The target is the lipopolysaccharide core heptose(I) kinase from Pseudomonadota, a bacterial enzyme that phosphorylates a sugar in the inner core of lipopolysaccharide. The chain used here may be a single domain of it.

The target chain reads: MSIFHPQTPDHIPADFRALLPAGDVFEHIMAMQGQVFRDVPGRKTIRVTLGGQSYFIKQHFGVGWKEIFKNLLTARLPILGADTEWRAIHRLHELGLHTTPGVAYASRGWNPAKRRSFVITRDLGNILSLEDFCRDWATLPPHPHFKRRLIQAVADIARILHDHGLNHRDFYICHFCLDGALLTEDAIQLYLLDLHRVGIRTVIQPAARMKDIAALYFSAMDAGLNRRDYLRFVRRYRGSLQSLKAEASFWATVTQRARKLYHKFHGRWPDIESRL

The binder is a 65-residue miniprotein, and the working design at the outset reads: RRRRYGSSSSASHHYRSWSPEQIAALRDYLHAYYYVKYDPGGGSSASRAELERAYQRFQELKRQD

A model of the two together, with the target as the first chain:
Amino acid sequence: MSIFHPQTPDHIPADFRALLPAGDVFEHIMAMQGQVFRDVPGRKTIRVTLGGQSYFIKQHFGVGWKEIFKNLLTARLPILGADTEWRAIHRLHELGLHTTPGVAYASRGWNPAKRRSFVITRDLGNILSLEDFCRDWATLPPHPHFKRRLIQAVADIARILHDHGLNHRDFYICHFCLDGALLTEDAIQLYLLDLHRVGIRTVIQPAARMKDIAALYFSAMDAGLNRRDYLRFVRRYRGSLQSLKAEASFWATVTQRARKLYHKFHGRWPDIESRL
Amino acid sequence: RRRRYGSSSSASHHYRSWSPEQIAALRDYLHAYYYVKYDPGGGSSASRAELERAYQRFQELKRQD
């Protein structure tokens, strides 16, 4: 959250509060223990079971002045707490996109370096990431019509986000997940996860859009996709393949960044014939 | 072991990994489904039987945690 915007109001619904002991609910949630999924300085993610339901709790303990000044020195606003993810969850739902259901949020403290906050989401249970699902596609390709529909679903999410001023900042295929209950019938229902760094603006910044698409391209490079698959994405994302000519410098920058990401992650360069 | 990329600061592990058997069952079901759906003749009795078997196998394995 920017220091120039109103603070996000607390939201702790009565039916969820009833699952907790009497007293200071905020302090109880911040001290809660569970199965640890992430534990880094200033931030902890746990999974708990309350009233027969599974929840993820992300506890933010403050980022410190060093982190705040580091981001300001690079002309970036720091992510100060759980409000970023809470607002992003609601914004995605407003746009008709699927993500984890937001349950509760609260923040305490006037000092941005020491501000404490939490966000609680429902555990989606047994969902399948596209990274895991697509891992073997190079040797065990799916039916072509299914592949086309999946690519179009991913492109629709990218288009809706970017047309409405949102950039994910961790836009990798591991954060696109299939719901096992709704995988095949009349809709490919994709959940977009990991919203803790989402930027929300009226109009997306060109560099933010480029970085999101480059991350997506990089993360898909080993999935056995051919040139037609990439063109299918471009047509759906931009509405026309004319984008490759009209926005040639954008796609060149996307390609260059995606190749650098690939090399940094894998220690080798991707196949050059997979360029857009 | 290949390192998983993505956000290092998120609950990127809040989804459970599917077993190789579960993923294979889904792949088989999707392939059978689309084969019948896009067959110009609406599918043979054999291909429809295979779709039913693949569906039942996928549903059985999907219920495992």
């Amino acid at each position: 959250m920017s220091i120039f915007h109103p603070q996000t109001p607390d939201h702790i619904p009565a039916d969820f509060r009833a699952l907790l002991p009497a007293g200071d609910v905020f302090e109880h949630i911040m001290a809660m223990q569970g199965q640890v999924f992430r534990d880094v300085p200033g931030r902890k993610t746990i999974r708990v079971t309350l009233g027969g339901q599974s929840y993820f709790i992300k506890q933010h303990f403050g980022v410190g002045w060093k982190e705040i000044f580091k981001n300001l020195l690079t002309a970036r606003l720091p992510i100060l707490g759980a409000d970023t993810e809470w607002r992003a969850i609601h914004r995605l739902h407003e746009l008709g996109l699927h993500t984890t259901p937001g349950v509760a949020y609260a923040s305490r403290g006037w000092n941005p370096a020491k501000r404490r906050s939490f966000v609680i989401t429902r555990d989606l249970g047994n969902i399948l990431s596209l990274e895991d699902f697509c891992r073997d596609w190079a040797t065990l390709p799916p039916h072509p019509h299914f592949k086309r529909r999946l690519i179009q679903a991913v492109a629709d999410i990218a288009r809706i986000l970017h047309d409405h001023g949102l950039n994910h900042r961790d836009f990798y295929i591991c954060h696109f997940c299939l719901d096992g209950a709704l995988l095949t019938e009349d809709a490919i229902q994709l959940y977009l996860l990991d919203l803790h760094r989402v930027g929300i603006r009226t109009v997306i910044q060109p560099a933010a859009r480029m970085k999101d698409i480059a991350a997506l391209y990089f993360s898909a490079m080993d999935a056995g996709l051919n040139r037609r698959d990439y063109l299918r994405f471009v047509r759906r994302y931009r509405g026309s393949l004319q984008s490759l000519k009209a926005e040639a410098s954008f796609w060149a920058t996307v390609t260059q960044r995606a190749r650098k990401l690939y090399h940094k992650f894998h220690g080798r360069w991707p196949d050059i014939e997979s360029r857009l | 072991r290949r390192r998983r990329y993505g956000s290092s600061s998120s609950a990127s592990h809040h989804y459970r990994s599917w077993s190789p058997e579960q993923i294979a069952a889904l792949r088989d079901y999707l392939h059978a489904y689309y084969y019948v759906k896009y067959d110009p003749g609406g599918g043979s009795s054999a291909s429809r039987a295979e779709l039913e078997r693949a569906y039942q196998r996928f549903q059985e394995l999907k219920r495992q945690d």

The site on the target is a groove with mixed chemistry. Greasy side chains (Phe133, Phe146, Leu128, Leu183) lie among acidic ones (Glu131, Asp136, Asp179, Glu185, Asp186) and basic or histidine ones (His143, His145, Arg149). The loop from Asp123 to Ser129 runs along one side. In the starting model, the binder's N-terminal loop lies across that loop and reaches towards the target's Phe265, while its first helix sets Ile23, Leu26 and Leu30 against the greasy patch and pairs Arg27 with the target's Asp136.

The structures and the binding outcomes below all come from computer prediction; they are plausible estimates, and nothing here has been measured. Each round makes one edit to the working design and compares the result with it.

Answer with up, down or flat: how does changing tyrosine 33 to leucine affect binding? Tyr33 sits on the binder's first helix, where it only grazes the target's Thr184 and Glu185.

Up, plainly, in the prediction, so Leu33 joins the working design. The new side chain grazes the same two residues. Elsewhere, the binder's Ile23 gains contact with Phe133, while Arg3 loses Phe265 and Ser9 loses a hydrogen bond to His196. These contacts don't clearly account for the gain; perhaps a smaller, greasy side chain simply suits this shallow edge better than a bulky ring.

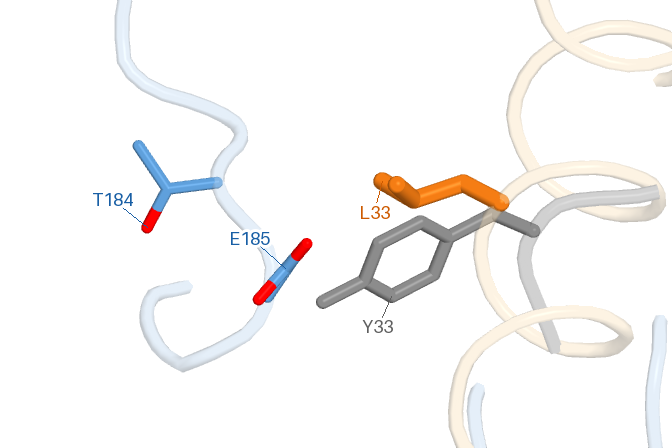
Tyrosine 33 to leucine, with the old side chain in gray, the new one in orange and the target's Thr184 and Glu185 in blue. In every panel, a dashed line is a polar contact in that particular model; only those that persist from model to model count as bonds in the text.

Comment on whether tyrosine 5 to histidine favours binding to the target. Tyr5, in the binder's N-terminal loop, hydrogen-bonds to the target's Glu131 and lies against Tyr172, Phe218 and Phe265.

It does neither: predicted binding is about the same, and Tyr5 stays. His5 keeps only light contact with Glu131, Tyr172 and Cys174. The binder's Arg3 now rests on Phe265, which may make up for part of what is lost, though His14 gives up Leu193.

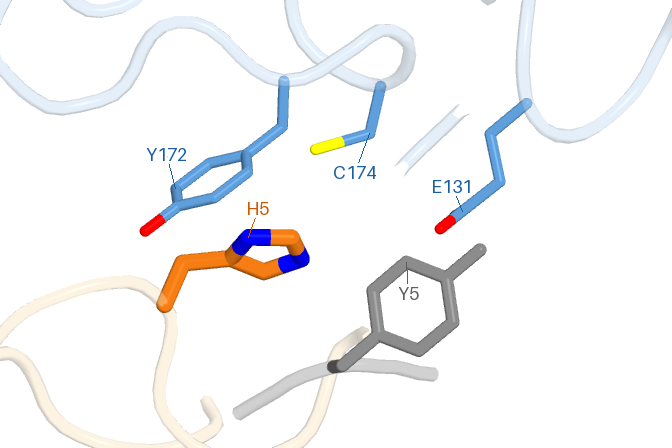
Tyrosine 5 to histidine, with the old binder laid onto the new pose and the target's Glu131, Tyr172 and Cys174 shown.

Does arginine 4 to serine weaken or strengthen binding to the target? Arg4 is in the same N-terminal loop and has no steady partner on the target.

Neither; the prediction holds steady, and Arg4 is kept. Ser4 comes only lightly near Phe265, and Arg3 next door settles on that same ring. A side chain that was doing little at the interface can probably be shortened at little cost.

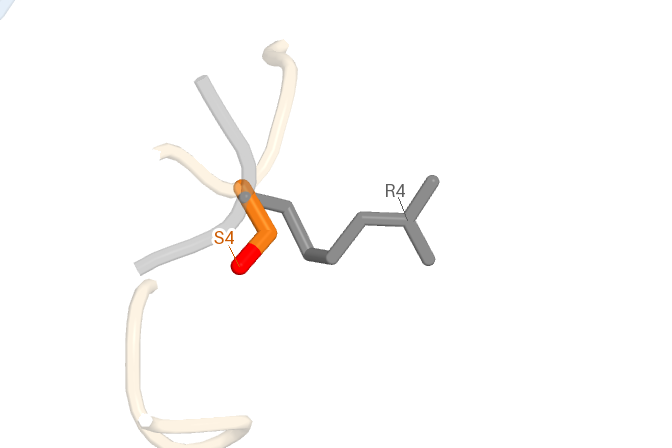
Arginine 4 to serine, with no target residue close enough to be drawn.

Up, down or flat: how does arginine 1 to glutamate affect binding? This edit reverses the charge at the very start of the binder, on a residue that touches nothing on the target.

Flat, by prediction, and Arg1 remains. Glu1 finds no steady contact either. With no target partner before or after, even a full charge reversal has little to act on.

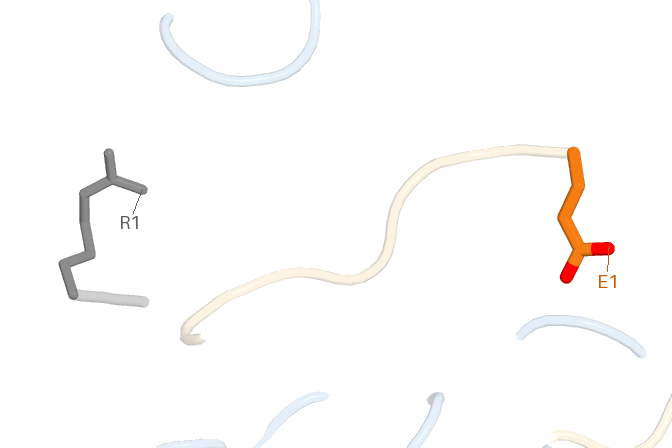
Arginine 1 to glutamate, with the old binder laid onto the new pose and no target residue close enough to be drawn.

Comment on whether tyrosine 5 to phenylalanine favours or disfavours binding. The edit keeps the ring but removes the hydroxyl from a residue that hydrogen-bonds to Glu131 and packs beside Tyr172, Phe218 and Phe265.

It does neither; the modelled effect is about nil, and Tyr5 stays again. Phe5 shifts to lie on the target's Lys264 and Phe265, and the binder's His14 loses Phe56. Since histidine was also neutral here, the loop seems able to rearrange around different side chains at this position.

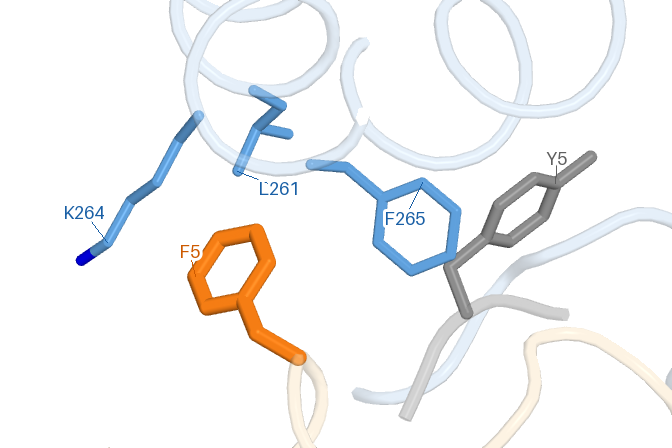
Tyrosine 5 to phenylalanine, with the old binder laid onto the new pose and the target's Leu261, Lys264 and Phe265 shown.

Does tyrosine 34 to glutamate weaken or strengthen binding? Tyr34 is on the binder's first helix, with its ring set among the target's His143, His145, Phe146 and Arg149.

It weakens binding, and by a large margin in the prediction, so Tyr34 stays. On paper Glu34 looks well placed: it forms a salt bridge with Arg149, hydrogen-bonds to His145 and still touches His143 and Phe146. Those polar contacts evidently don't repay the loss, probably because an aromatic ring fills this partly greasy pocket in a way a charged chain cannot.

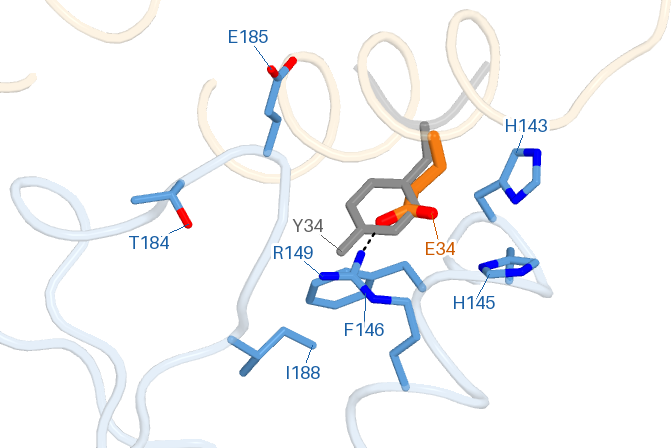
Tyrosine 34 to glutamate, beside the target's His143, His145, Phe146, Arg149, Thr184, Glu185 and Ile188.

Up, down or flat: what does tyrosine 15 to alanine do to binding? Tyr15, in the binder's loop, packs on the target's Ile127, Ser129 and Cys177, and the edit removes nearly all of its side chain.

Flat, as predicted, and Tyr15 is retained. Ala15 touches Arg47, and its backbone hydrogen-bonds to Asp123. The neighbouring His13 picks up contacts with Leu193 and Asp194, including a hydrogen bond to the backbone of Asp194, while His14 loses Phe56. The new contacts nearby may offset the missing ring.

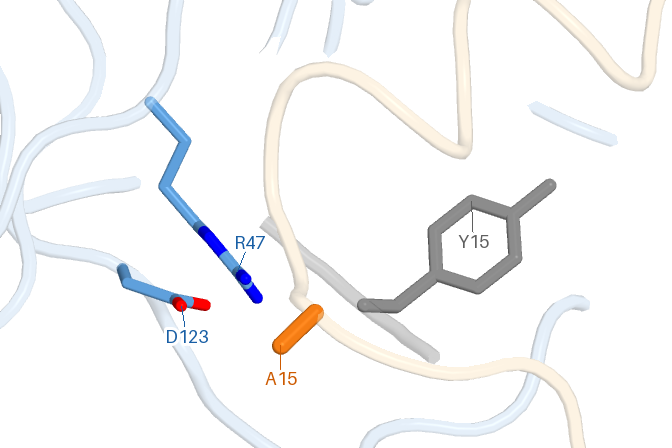
Tyrosine 15 to alanine, with the old binder laid onto the new pose and the target's Arg47 and Asp123 shown.

Comment on whether tyrosine 34 to glutamine favours binding. The ring among His143, His145, Phe146 and Arg149 now gives way to a polar side chain with no charge.

It disfavours binding, plainly, in the model, and Tyr34 is kept. Gln34 still touches His143 and Phe146 and hydrogen-bonds to His145, but its contact with Arg149 is gone. The fall is smaller than with glutamate, yet it is still a fall, which suggests that losing the aromatic ring is costly even when no charge is added.

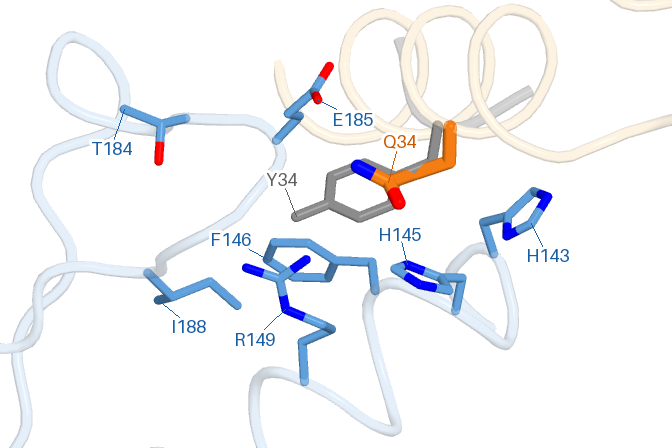
Tyrosine 34 to glutamine, beside the target's His143, His145, Phe146, Arg149, Thr184, Glu185 and Ile188.

Does aspartate 65 to asparagine weaken or strengthen binding? Asp65 is the binder's last residue, and in the working design it has no steady contact with the target.

Neither; predicted binding is steady, and Asp65 stays. Asn65 comes only lightly near the target's Asn126. Some loop contacts lapse: His14 leaves Phe56 and Leu193, and Tyr15 leaves Ser129. Removing a charge that had no partner would be expected to matter little.

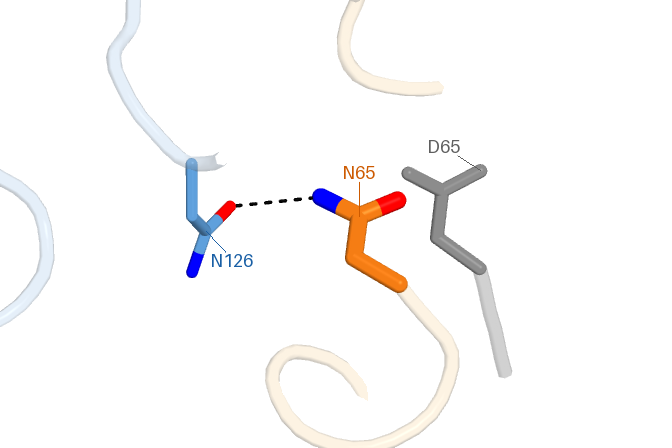
Aspartate 65 to asparagine, near the target's Asn126.

Up, down or flat: how does leucine 33 to arginine affect binding? The edit returns to the leucine adopted earlier, which grazes Thr184 and Glu185, and replaces it with a long, positively charged chain.

Flat, in the prediction, so Leu33 holds its place. Arg33 does reach further, hydrogen-bonding to the backbone of the target's Leu183 and Glu185. Any benefit may be cancelled by the cost of stripping water from a charged group and pinning down a flexible chain.

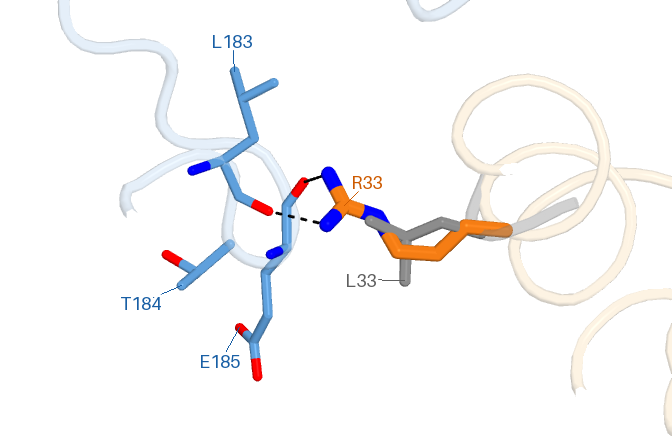
Leucine 33 to arginine, beside the target's Leu183, Thr184 and Glu185.

Comment on whether aspartate 39 to glycine favours or disfavours binding. Asp39 sits just past the end of the binder's first helix and hydrogen-bonds to the target's His143.

It disfavours binding, plainly, by prediction, and Asp39 stays. Gly39 has no side chain and makes no steady contact. The binder's Arg4 also drifts near the target's Arg135, a like charge, and His14 loses Phe56. The lost hydrogen bond to His143 is the likeliest reason for the drop.

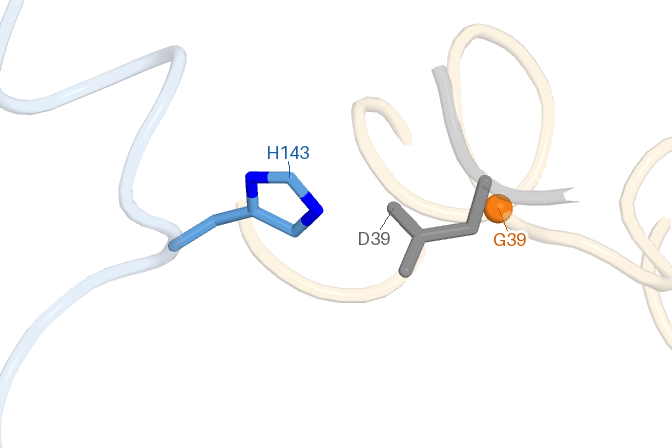
Aspartate 39 to glycine, beside the target's His143.

Does histidine 14 to phenylalanine weaken or strengthen binding? His14, in the binder's loop, packs on the target's Phe56 and Leu193.

Neither; the modelled binding barely moves, and His14 is kept. Phe14 rests on Phe37, Thr45 and Phe56, and Arg3 regains Phe265. In exchange, Tyr15 leaves Ser129 and Cys177 for Phe56, and Leu30 loses Leu183. The greasier ring makes new contacts, but others slip away, which may be why the balance is even.

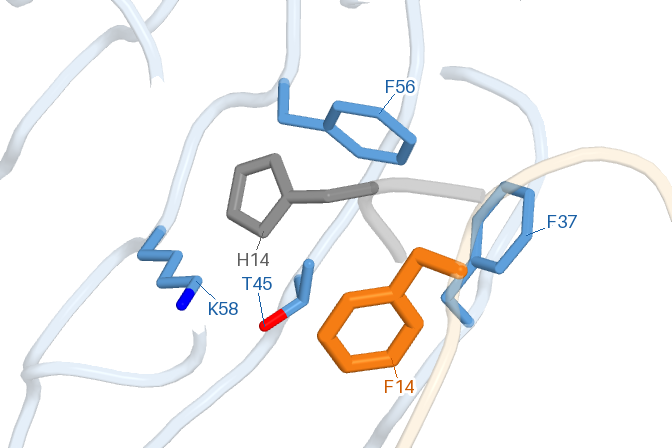
Histidine 14 to phenylalanine, with the old binder laid onto the new pose and the target's Phe37, Thr45, Phe56 and Lys58 shown.

Up, down or flat: what does tyrosine 38 to phenylalanine do? Tyr38, near the end of the binder's first helix, packs on the target's His145.

Flat, as computed, and Tyr38 stays. Phe38 still packs on His145 and adds contact with Arg149. The ring does the work in both versions, so losing a hydroxyl that had no target partner in this model would be expected to cost little.

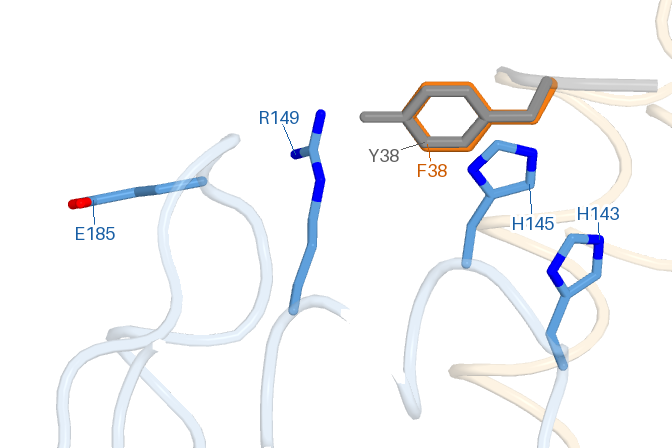
Tyrosine 38 to phenylalanine, beside the target's His143, His145, Arg149 and Glu185.

Comment on whether lysine 37 to leucine favours binding. Lys37, on the binder's first helix, forms a salt bridge with the target's Asp186 and lies along Glu185.

It does neither, according to the prediction, and Lys37 remains. Leu37 keeps the contact with Glu185 but gives up the salt bridge. That pairing may be worth little here, as salt bridges at a water-exposed edge often are.

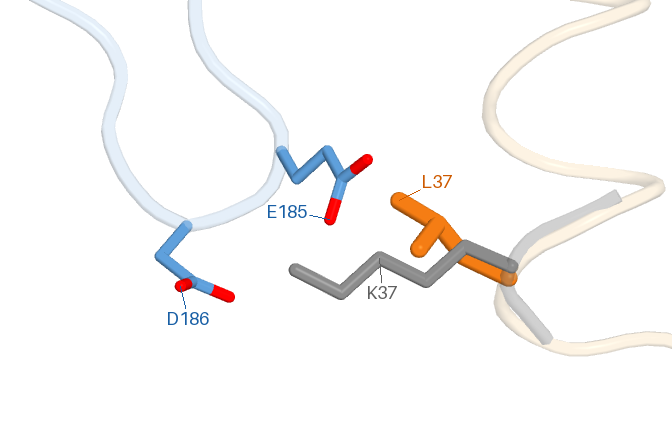
Lysine 37 to leucine, beside the target's Glu185 and Asp186.

Does tryptophan 18 to tyrosine weaken or strengthen binding? Trp18 sits just ahead of the binder's first helix, packs on the target's Asn126, Ile127 and Leu128, and hydrogen-bonds to the backbone of Ile127.

It strengthens binding, plainly, in the prediction, and Tyr18 enters the working design beside Leu33. Tyr18 keeps all three packing contacts and hydrogen-bonds to Asp179 and to the backbone of Gly180. The two backbones now pair at Ile127, and the binder's His14 and Arg16 make new backbone hydrogen bonds along the same target loop. A smaller ring carrying a hydroxyl probably suits a spot that is greasy on one side and polar on the other.

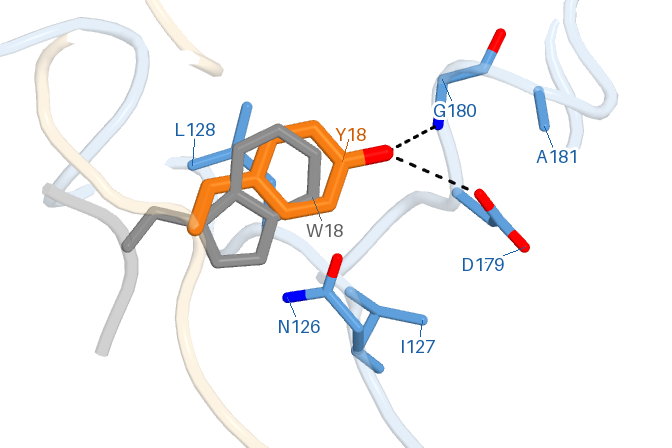
Tryptophan 18 to tyrosine, beside the target's Asn126, Ile127, Leu128, Asp179, Gly180 and Ala181.

The best design overall is therefore the start with two edits, tyrosine 33 to leucine and tryptophan 18 to tyrosine. It is predicted to bind far better than the start, and its interface is modelled with confidence.

The final binder reads: RRRRYGSSSSASHHYRSYSPEQIAALRDYLHALYYVKYDPGGGSSASRAELERAYQRFQELKRQD

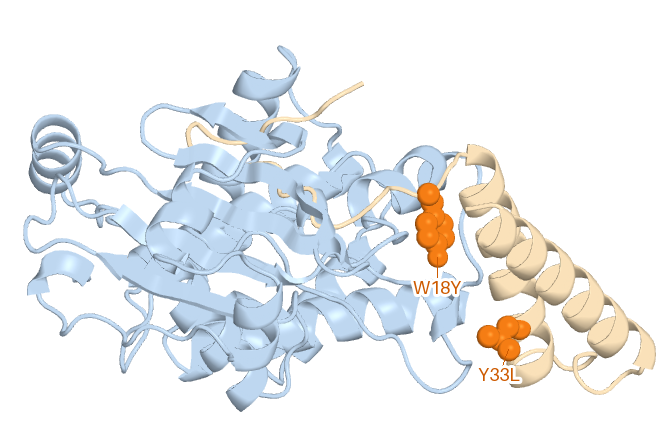
The whole final complex, with the target in pale blue, the binder in pale orange and the side chains that differ from the start as orange spheres.

What does this target want from a binder? The predictions favor an aromatic ring at binder position 34, among the target's His143, His145, Phe146 and Arg149; glutamine costs binding there and glutamate costs far more, even with a salt bridge. At 18 they favor tyrosine over tryptophan, a ring that can pack on the 126–128 loop and also hydrogen-bond near Asp179. At 39 they favor keeping the aspartate that bonds to His143, and glycine is best avoided. At 33, leucine beats tyrosine, while arginine merely equals leucine.

Other positions are more forgiving. Each change tried at 5, 14, 15, 37 and 38 is predicted to be neutral, as are those at 1, 4 and 65, where the side chains have little or no hold on the target. Ile23, Leu26, Arg27 and Leu30 appear to anchor the helix against Leu128, Phe133, Phe146 and Asp136, but no edit tests them, so their importance is only inferred from the model. The broader caution is that a new salt bridge or hydrogen bond doesn't guarantee a gain, least of all when it replaces a well-packed ring.